# Refining a nanobody against ribosomal protein uS8

The surface covered by this nanobody combined two kinds of terrain: strands bearing polar and aromatic side chains, and a loop offering aliphatic side chains, a lysine and accessible backbone. It belonged to small ribosomal subunit protein uS8 from Synechocystis sp. Nothing here rests on binding measurements; every structure and effect was predicted.

Target sequence: MASTDTISDMLTRIRNACAVRHSTTQVPTTKMTLSIAKVLKSEGFIEDYSETGEGINKMLVLTLKYKGKTRQPLINTLQRVSKPGLRVYSPSKKIPRVLGGIGIAIVSTSHGIMTDREARRQGIGGEILCYIW

Starting nanobody: EVQLVESGGGLVQPGGSLTLSCAASGSTSGIFIMAWYRQAPGKKRELVAGINREGNPLYMDSVKGRFTISRDNAKNSVYLQMNSLRAEDTAVYYCAAESLGGEYSVYWGQGTLVTVSS

Predicted complex (target, then binder):
């Protein structure tokens, strides 16, 4: 079901907000979107994230990051990789070094959502969710 | 398997220009990034520029403003327009393709030499 891909929805909302230079964007809070937001913040692609609302209506507010007088988004590219109907998995030794390590891959592993770098450090593989650079 | 063939290298004077080309063949449908790397004698191979399937480029600071990467998806080709060349740009230039045709893979060309010299 294409309409249930919450990761693609999240990436699209971020991409669209960056294109028009909005200061924030909102996505539905799930375990997955929260975990991705944590990685984006720790890797410096977003300034911050916070939750708003209650219960199943919680929304995740992402504070977007720009640089220079042109206010160029720090996020250049958000590429969805694994999707419903076409899952992409990688063993730890084959996890991508996107652009030789300039980008990151976000990996869903048995030990949680983490970067390609952390998954390789732990020696675990997983599902490649997206690339960011 | 993806095969990459570079062309366009040569000898050029400082301040001059060259255009490098790279054509991909084989199982190319999974390629999502094409890039140029370079390796000067005695140095590590370094990224120069990359470009995604939508044509969004990334440049390393050392070449920004002087080099332009572009892509023709119909021809499975990538180009590097190099302007205002300097002696420090002398290197073997390698085309790379990053692919998700199943497992993640990086394919490399054999390289093309660019020499910038008086």
């Amino acid at each position: 079901m294409a309409s249930t891909d919450t990761i693609s929805d999240m990436l699209t909302r971020i991409r669209n907000a960056c294109a028009v230079r909005h200061s924030t964007t909102q996505v539905p809070t799930t375990k997955m979107t929260l975990s991705i937001a944590k990685v984006l913040k720790s890797e410096g692609f977003i300034e911050d994230y916070s939750e708003t609302g209650e219960g199943i209506n919680k929304m995740l507010v992402l504070t977007l990051k720009y640089k220079g007088k042109t206010r160029q988004p720090l996020i250049n590219t958000l590429q969805r990789v694994s999707k419903p109907g076409l899952r992409v998995y990688s063993p730890s030794k084959k996890i991508p070094r996107v652009l030789g390590g300039i980008g990151i891959a976000i990996v869903s592993t048995s030990h949680g959502i983490m970067t390609d770098r952390e998954a390789r450090r732990q020696g675990i593989g997983g599902e490649i969710l997206c690339y960011i650079w | 398997e993806v095969q990459l063939v570079e062309s366009g290298g040569g000898l050029v004077q400082p301040g001059g220009s060259l255009t490098l080309s790279c054509a991909a063949s084989g199982s190319t449908s999974g390629i999502f990034i094409m890039a140029w790397y370079r390796q000067a004698p005695g140095k590590k191979r370094e990224l120069v520029a990359g470009i995604n399937r939508e044509g969004n480029p990334l440049y390393m600071d050392s070449v920004k403003g002087r080099f332009t990467i572009s892509r023709d998806n119909a021809k499975n080709s990538v180009y590097l327009q190099m302007n205002s060349l300097r002696a420090e740009d002398t290197a073997v230039y390698y085309c790379a393709a990053e692919s998700l045709g199943g497992e993640y893979s990086v394919y490399w060309g054999q390289g093309t030499l660019v020499t910038v010299s008086s």

Numbering is sequential along each chain, not by an antibody scheme. Initially, binder Phe32, Ile33, Asn52, Leu58 and Leu100 covered the target's aromatic pair, Tyr131 and Trp133. Binder Tyr37, Glu98 and Tyr104 hydrogen-bonded to the target loop's backbone, while framework Leu47 and Met60 met target Ile102. Each trial altered the best design so far, called the reference.

## Trial 1: E103R

E103R likely left complex formation about the same, and was not kept. Binder Glu103 had formed a salt bridge with target Lys94, whereas arginine found no lasting partner. Two hydrogen bonds to the target loop also disappeared, but new ones from binder Asn52 and Asn56 to target Asn76 may have compensated.

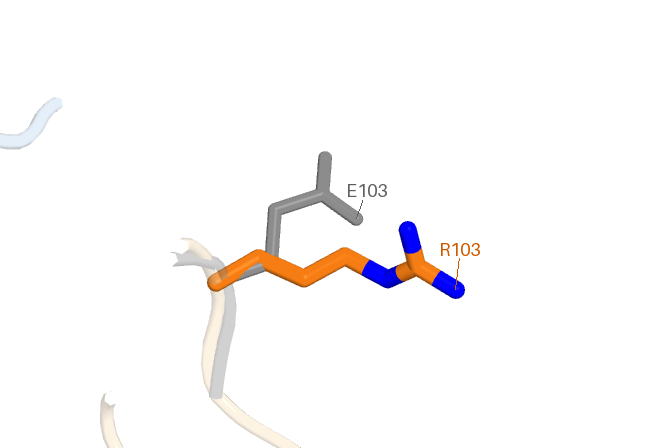
E103R is overlaid with the old side chain gray and the new orange; target residues, blue in close-ups, are too distant to appear here. Each close-up shows one of several predicted models, with close polar atoms joined by dashes; the description keeps to bonds found in a majority of the models.

## Trial 2: F32N

The binder bearing F32N outperformed the reference in prediction and replaced it. In CDR1, Phe32 had rested against target Tyr131; the smaller, polar asparagine only grazed target Gln79. Binder Glu98 also gained packing against target Leu99. An amide may suit the polar neighborhood of Gln79, although so light a contact hardly explained the gain.

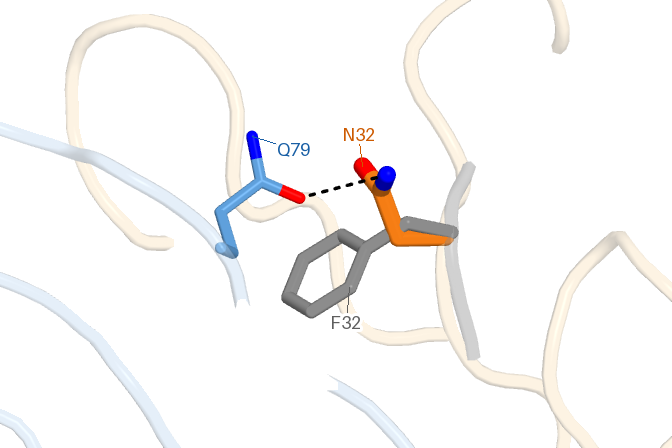
F32N is shown beside target Gln79.

## Trial 3: N52L+P57A

Introduced into the reference, N52L+P57A produced a large predicted loss in binding and was dropped. In CDR2, Asn52 had hydrogen-bonded to target Asn76 and Thr77, and the Pro57 backbone to Asn76. The binder repositioned, with Leu52 lying against target Gln79 and Trp133 and Ala57 scarcely reaching Asn76. Losing those polar links plausibly hurt, but neither change was isolated.

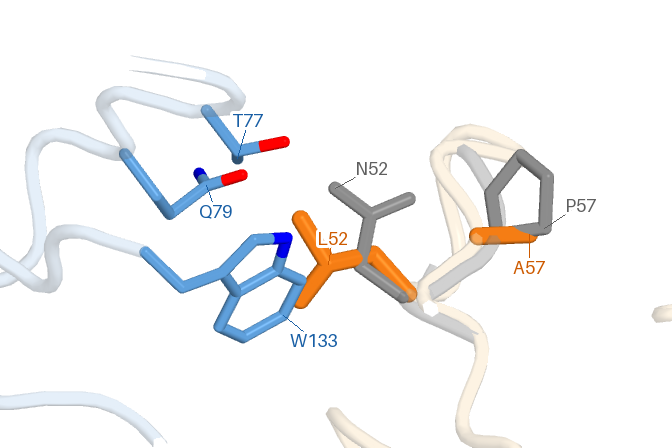
N52L+P57A is shown with target Thr77, Gln79 and Trp133.

## Trial 4: N32Q+N52Y

Against the reference, the N32Q+N52Y variant was predicted to bind far more weakly. Binder Gln32 had no consistent partner. Binder Tyr52 still met target Trp133 and hydrogen-bonded to Gln79, but gave up the bonds to Asn76 and Thr77. The bulky ring may have fitted poorly where a compact amide had sat, though either change could have contributed. Neither was kept.

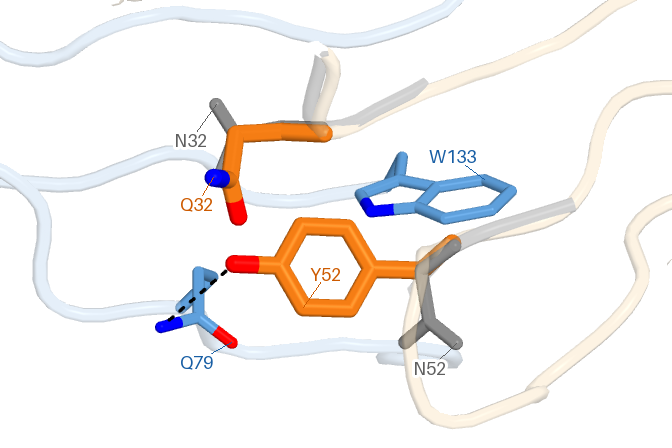
N32Q+N52Y appears with target Gln79 and Trp133.

## Trial 5: Y104M

With Y104M, the modelled binder engaged the target less readily, so the reference stood. In CDR3, Tyr104 had contacted target Pro96, Val98 and Tyr131 and hydrogen-bonded to the Arg97 backbone. Methionine lay against Pro96 and Arg97 without that bond. New backbone hydrogen bonds from binder Leu100 and Gly101 apparently did not make up the difference.

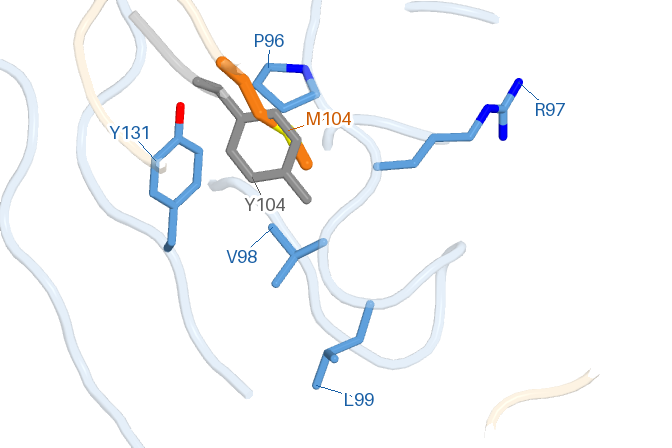
Y104M is shown among target Pro96, Arg97, Val98, Leu99 and Tyr131.

## Trial 6: Y104E

When Y104E was applied, binding was predicted to strengthen, and this design became the reference. Binder Glu104 lost the tyrosine's contacts and formed no stable ones of its own. The nanobody settled differently, bringing its Ile33, Asn56 and Glu98 against target Tyr131, Thr77 and Val98, respectively. The gain may have come from this rearrangement. Since methionine and glutamate both lost the bond to target Arg97, that bond alone could not explain their outcomes.

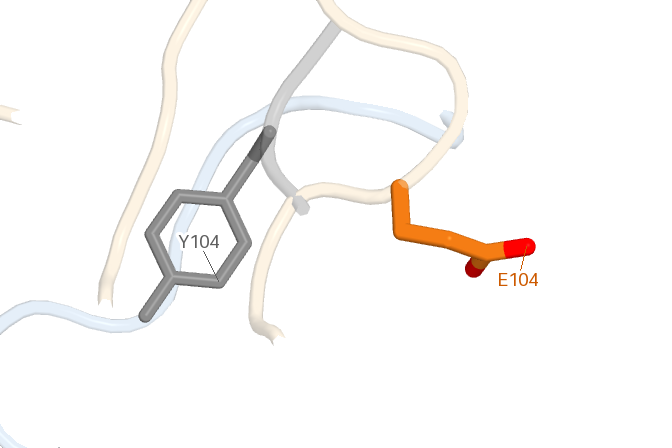
Y104E is overlaid on the new pose, with no target residue near enough to draw.

## Trial 7: G30N+N52T

G30N+N52T likely disfavored complex formation strongly, and was discarded. Binder Gly30 in CDR1 had made no persistent contact, while binder Asn52 now hydrogen-bonded to target Gln79 and leaned on Trp133. The variant could not be placed reliably on the target, leaving no new contacts to interpret.

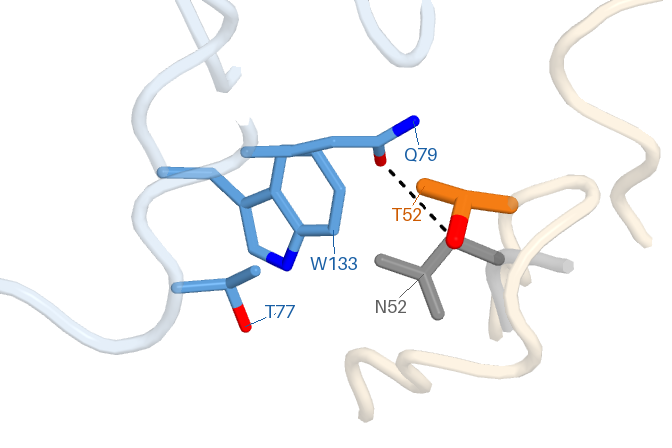
The N52T change appears with target Thr77, Gln79 and Trp133.

## Trial 8: N52S

The binder bearing N52S underperformed the reference in prediction and was set aside. Its Ser52 stayed against target Trp133 but lost the hydrogen bond to Gln79, and binder Asn56 left target Thr77. This single change suggested that polarity alone was insufficient: serine is shorter than asparagine and lacks its amide.

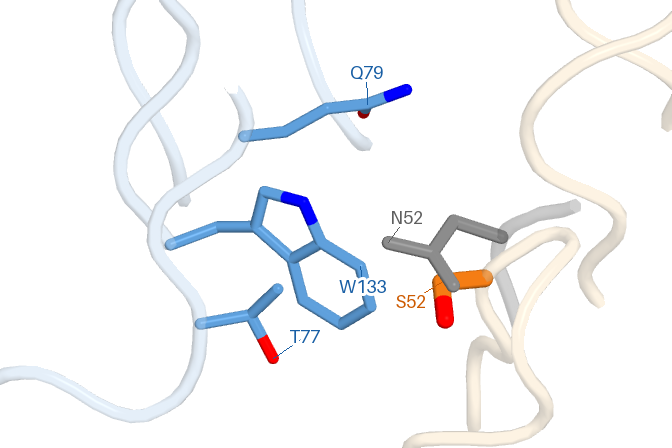
N52S is shown with target Thr77, Gln79 and Trp133.

## Trial 9: P57A+E104Y

Introducing P57A+E104Y produced a predicted gain in binding and a new reference. Restored binder Tyr104 again met target Pro96 and hydrogen-bonded to the Arg97 backbone, while binder Ala57 preserved the backbone bond to target Asn76. Binder Ile33 regained target Trp133, and binder Glu103 settled against target Lys94.

This design differed from that of trial 2 only by P57A, which indirectly credited alanine. Removing proline's ring may have let CDR2 sit more comfortably. It also made Leu52 the likelier culprit in trial 3.

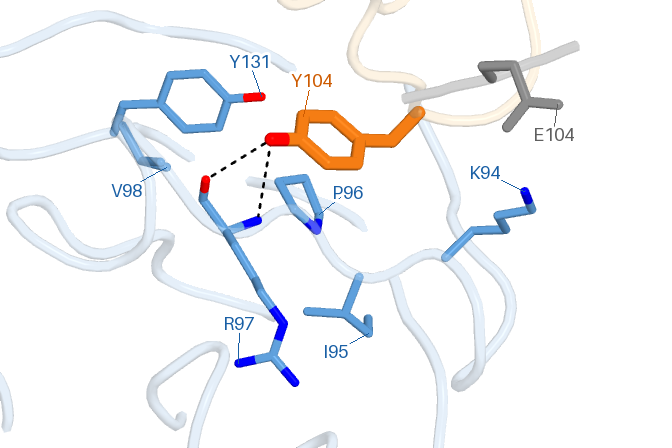
The E104Y change appears with target Lys94 through Val98 and Tyr131.

## Trial 10: N52D+E103R

Compared with the reference, N52D+E103R was predicted to bind much more weakly and was not kept. Binder Asp52 retained target Trp133 but lost Gln79. Aspartate matches asparagine's shape, yet adds charge and removes a hydrogen-bond donor. Binder Arg103 left target Lys94, a like charge, and merely brushed Pro91. E103R had been neutral earlier, which cast suspicion on Asp52, albeit in a different background.

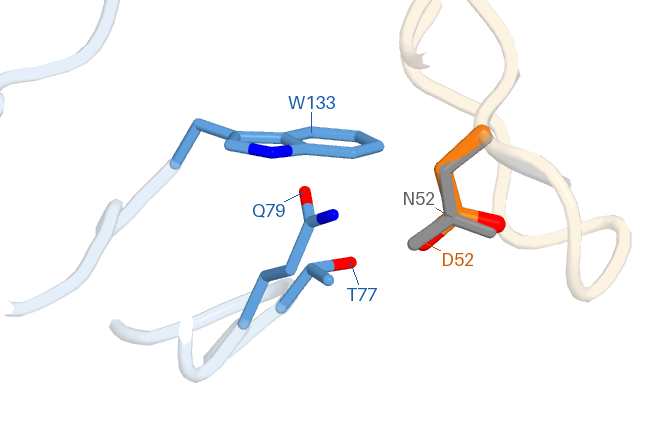
The N52D change is shown with target Thr77, Gln79 and Trp133.

## Trial 11: N52S+E103D

Carrying N52S+E103D, the modelled binder engaged the target far less readily, and the reference stood. Both side chains were shortened and both lost partners: Ser52 lost target Gln79, and Asp103 lost target Lys94. The reference's hydrogen bond from binder Asn32 to Gln79 vanished too. Insufficient reach was a plausible cause, consistent with trial 8.

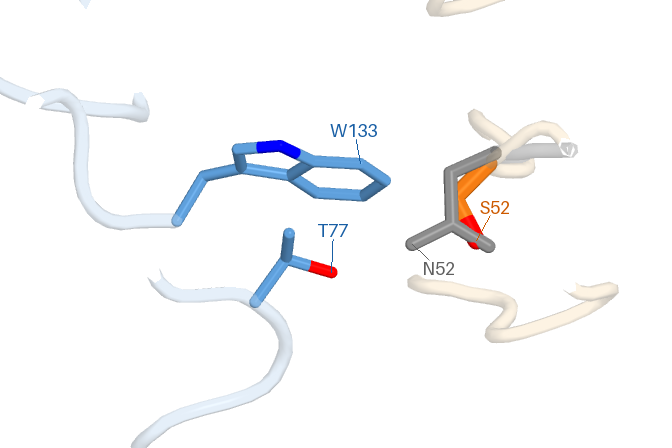
The N52S change appears beside target Thr77 and Trp133.

## Trial 12: N32F+E103D

With N32F+E103D applied, binding was expected to weaken greatly, so neither change was kept. Binder residue 32 traded its hydrogen bond to target Gln79 for ring contact with Tyr131. This time binder Asp103 reached target Pro91 and Lys94, so touching that lysine was evidently not enough to preserve the design's standing.

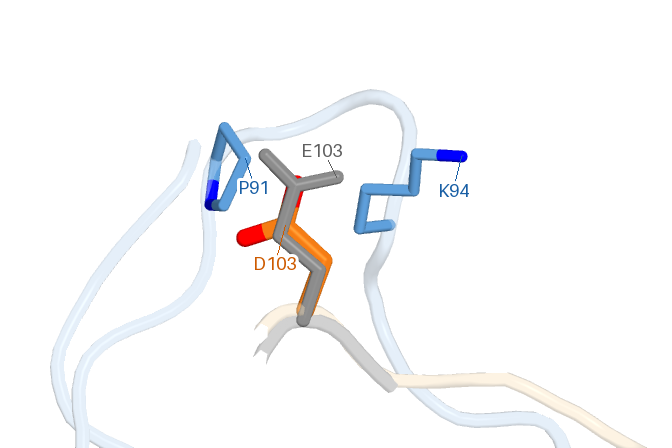
The E103D change is shown with target Pro91 and Lys94.

## Trial 13: G50L+E98M

G50L+E98M likely disfavored complex formation severely, and was dropped. Binder Gly50 in CDR2 had lain just within reach of target Leu99 and Trp133, and binder Glu98 in CDR3 had hydrogen-bonded to the Leu99 backbone. No dependable arrangement emerged for the variant. Leucine may have crowded the interface, and methionine could hardly replace a carboxylate's hydrogen bond, but both ideas remained conjecture.

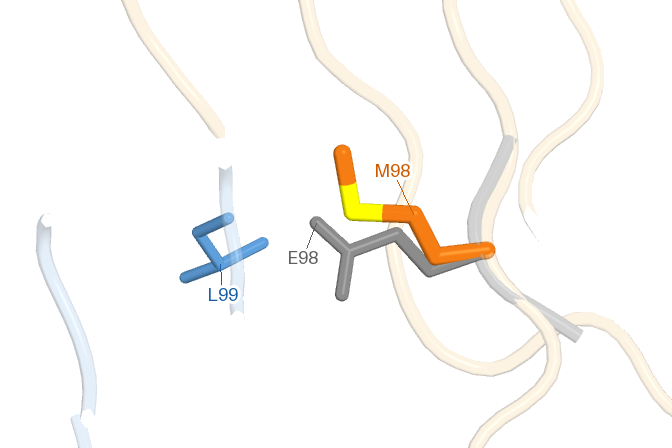
The E98M change appears beside target Leu99.

## Trial 14: G50I+E103Y

The binder bearing G50I+E103Y fell far below the reference in prediction and was discarded. Its Ile50 pressed against target Trp133, while its Ile33 lost both Trp133 and Leu99. Binder Tyr37 switched backbone partners from target Gly100 to Arg97 and Val98, and binder Tyr103 only skimmed target Tyr89, leaving Lys94. Bulk at position 50 may have displaced useful contacts, although it was not tested alone.

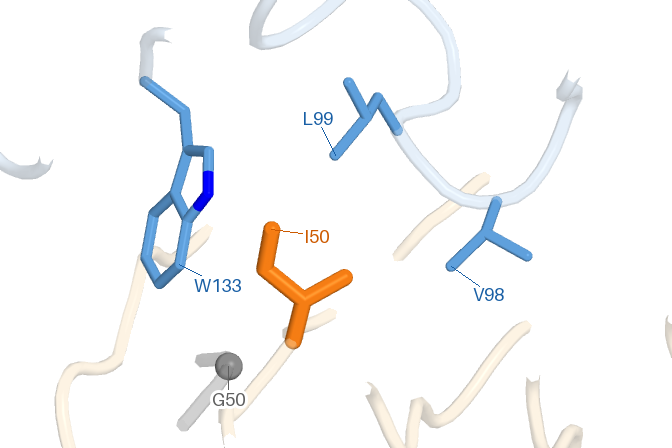
The G50I change is shown with target Val98, Leu99 and Trp133.

## Trial 15: N56T

Introduced into the reference, N56T produced a large computed loss in binding and was not kept. Binder Asn56 in CDR2 had rested on target Thr77; threonine met Trp133 instead. Binder Ile33 lost target Leu99 and Trp133, and binder Leu47 lost target Ile102. Threonine branches close to the backbone, which may have reshaped CDR2 and disturbed the hydrophobic contacts beyond it.

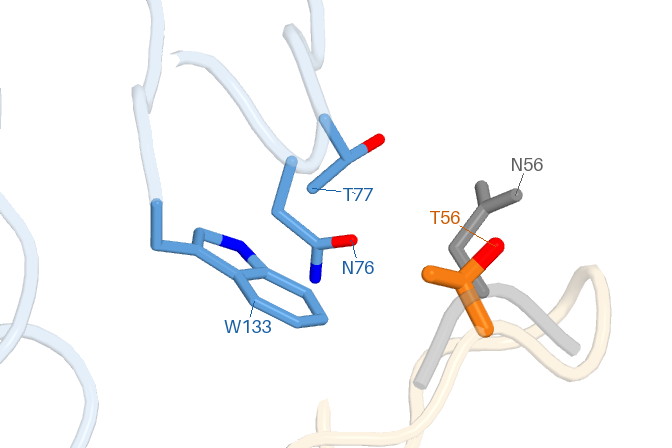
N56T appears with target Asn76, Thr77 and Trp133.

## Trial 16: N32F

Set against the reference, the N32F variant was predicted to bind far more weakly, so asparagine stayed. Binder Phe32 returned to target Tyr131, which binder Ile33 vacated, and target Gln79 lost its hydrogen bonds to binder positions 32 and 52. A restored salt bridge from binder Glu103 to target Lys94 did not compensate. This reversal supported trial 2 and showed that N32F could have accounted for trial 12 by itself.

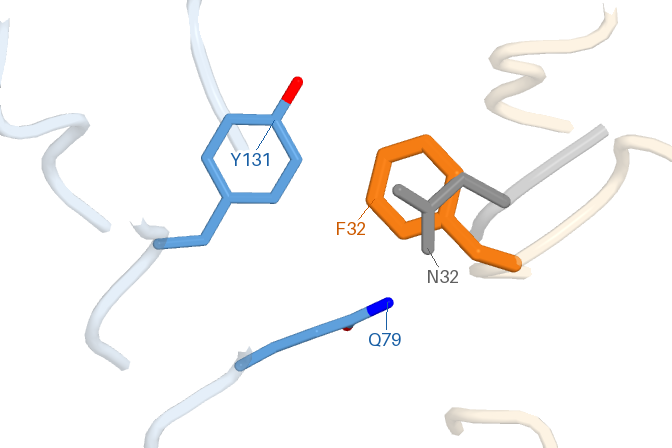
N32F is shown with target Gln79 and Tyr131.

## Trial 17: Y104W

When Y104W was applied, binding was predicted to weaken sharply, and the reference stood. Binder Trp104 lay against target Pro96 and Arg97 without tyrosine's hydrogen bond. Farther away, binder Ile33 lost target Tyr131 and Trp133, and binder Ala57 lost its bond to target Asn76. Accommodating the larger ring may have cost more than new CDR3 backbone bonds returned.

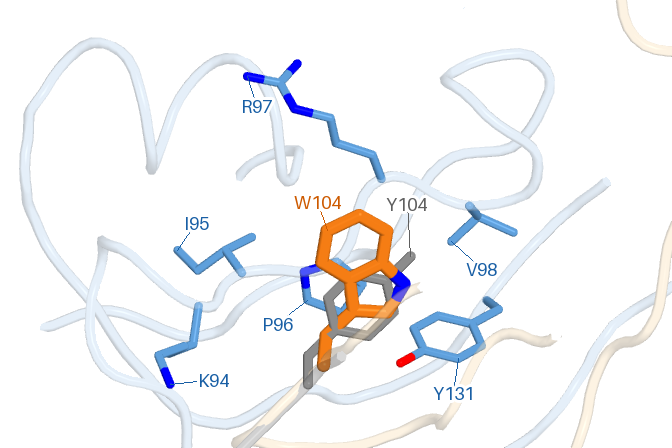
Y104W appears with target Lys94 through Val98 and Tyr131.

## The final design

The best design came from trial 9 and carried F32N+P57A relative to the start, which it far surpassed in prediction.

Final nanobody: EVQLVESGGGLVQPGGSLTLSCAASGSTSGINIMAWYRQAPGKKRELVAGINREGNALYMDSVKGRFTISRDNAKNSVYLQMNSLRAEDTAVYYCAAESLGGEYSVYWGQGTLVTVSS

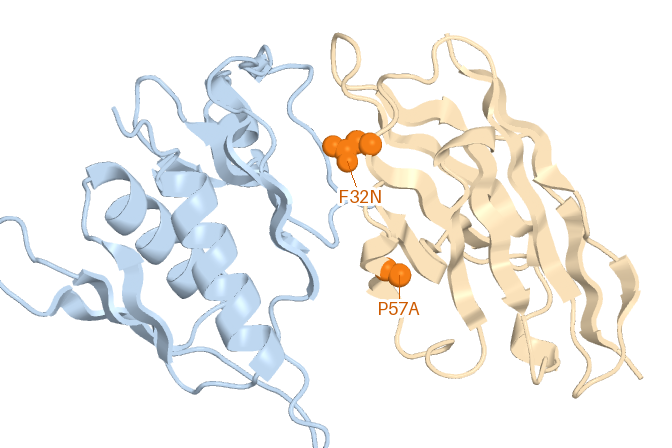
The whole final complex shows the target in pale blue and the binder in pale orange, with the F32N and P57A side chains as orange spheres.

## What this target wants from a binder

The predictions favored compact amides facing the target's polar strand residues: binder Asn32 and Asn52 hydrogen-bonding to target Gln79, and binder Asn56 against target Thr77. Alanine appeared preferable to proline at binder position 57, whose backbone bonded to target Asn76.

Hydrophobic contact came from binder Ile33, spanning target Leu99, Tyr131 and Trp133, supported by binder Leu47, Leu58 and Met60. Binder Tyr37, Glu98 and Tyr104 held the target loop's backbone. Of these, only position 104 was varied alone: tyrosine beat methionine and tryptophan, while glutamate helped alongside Pro57 but was untested with Ala57. A salt bridge to target Lys94 seemed dispensable.

The predictions argued against phenylalanine at binder position 32, threonine at 56 and replacing Asn52. Less certainly, because the changes came in pairs, they also argued against enlarging binder Gly50 or removing the carboxylate of binder Glu98.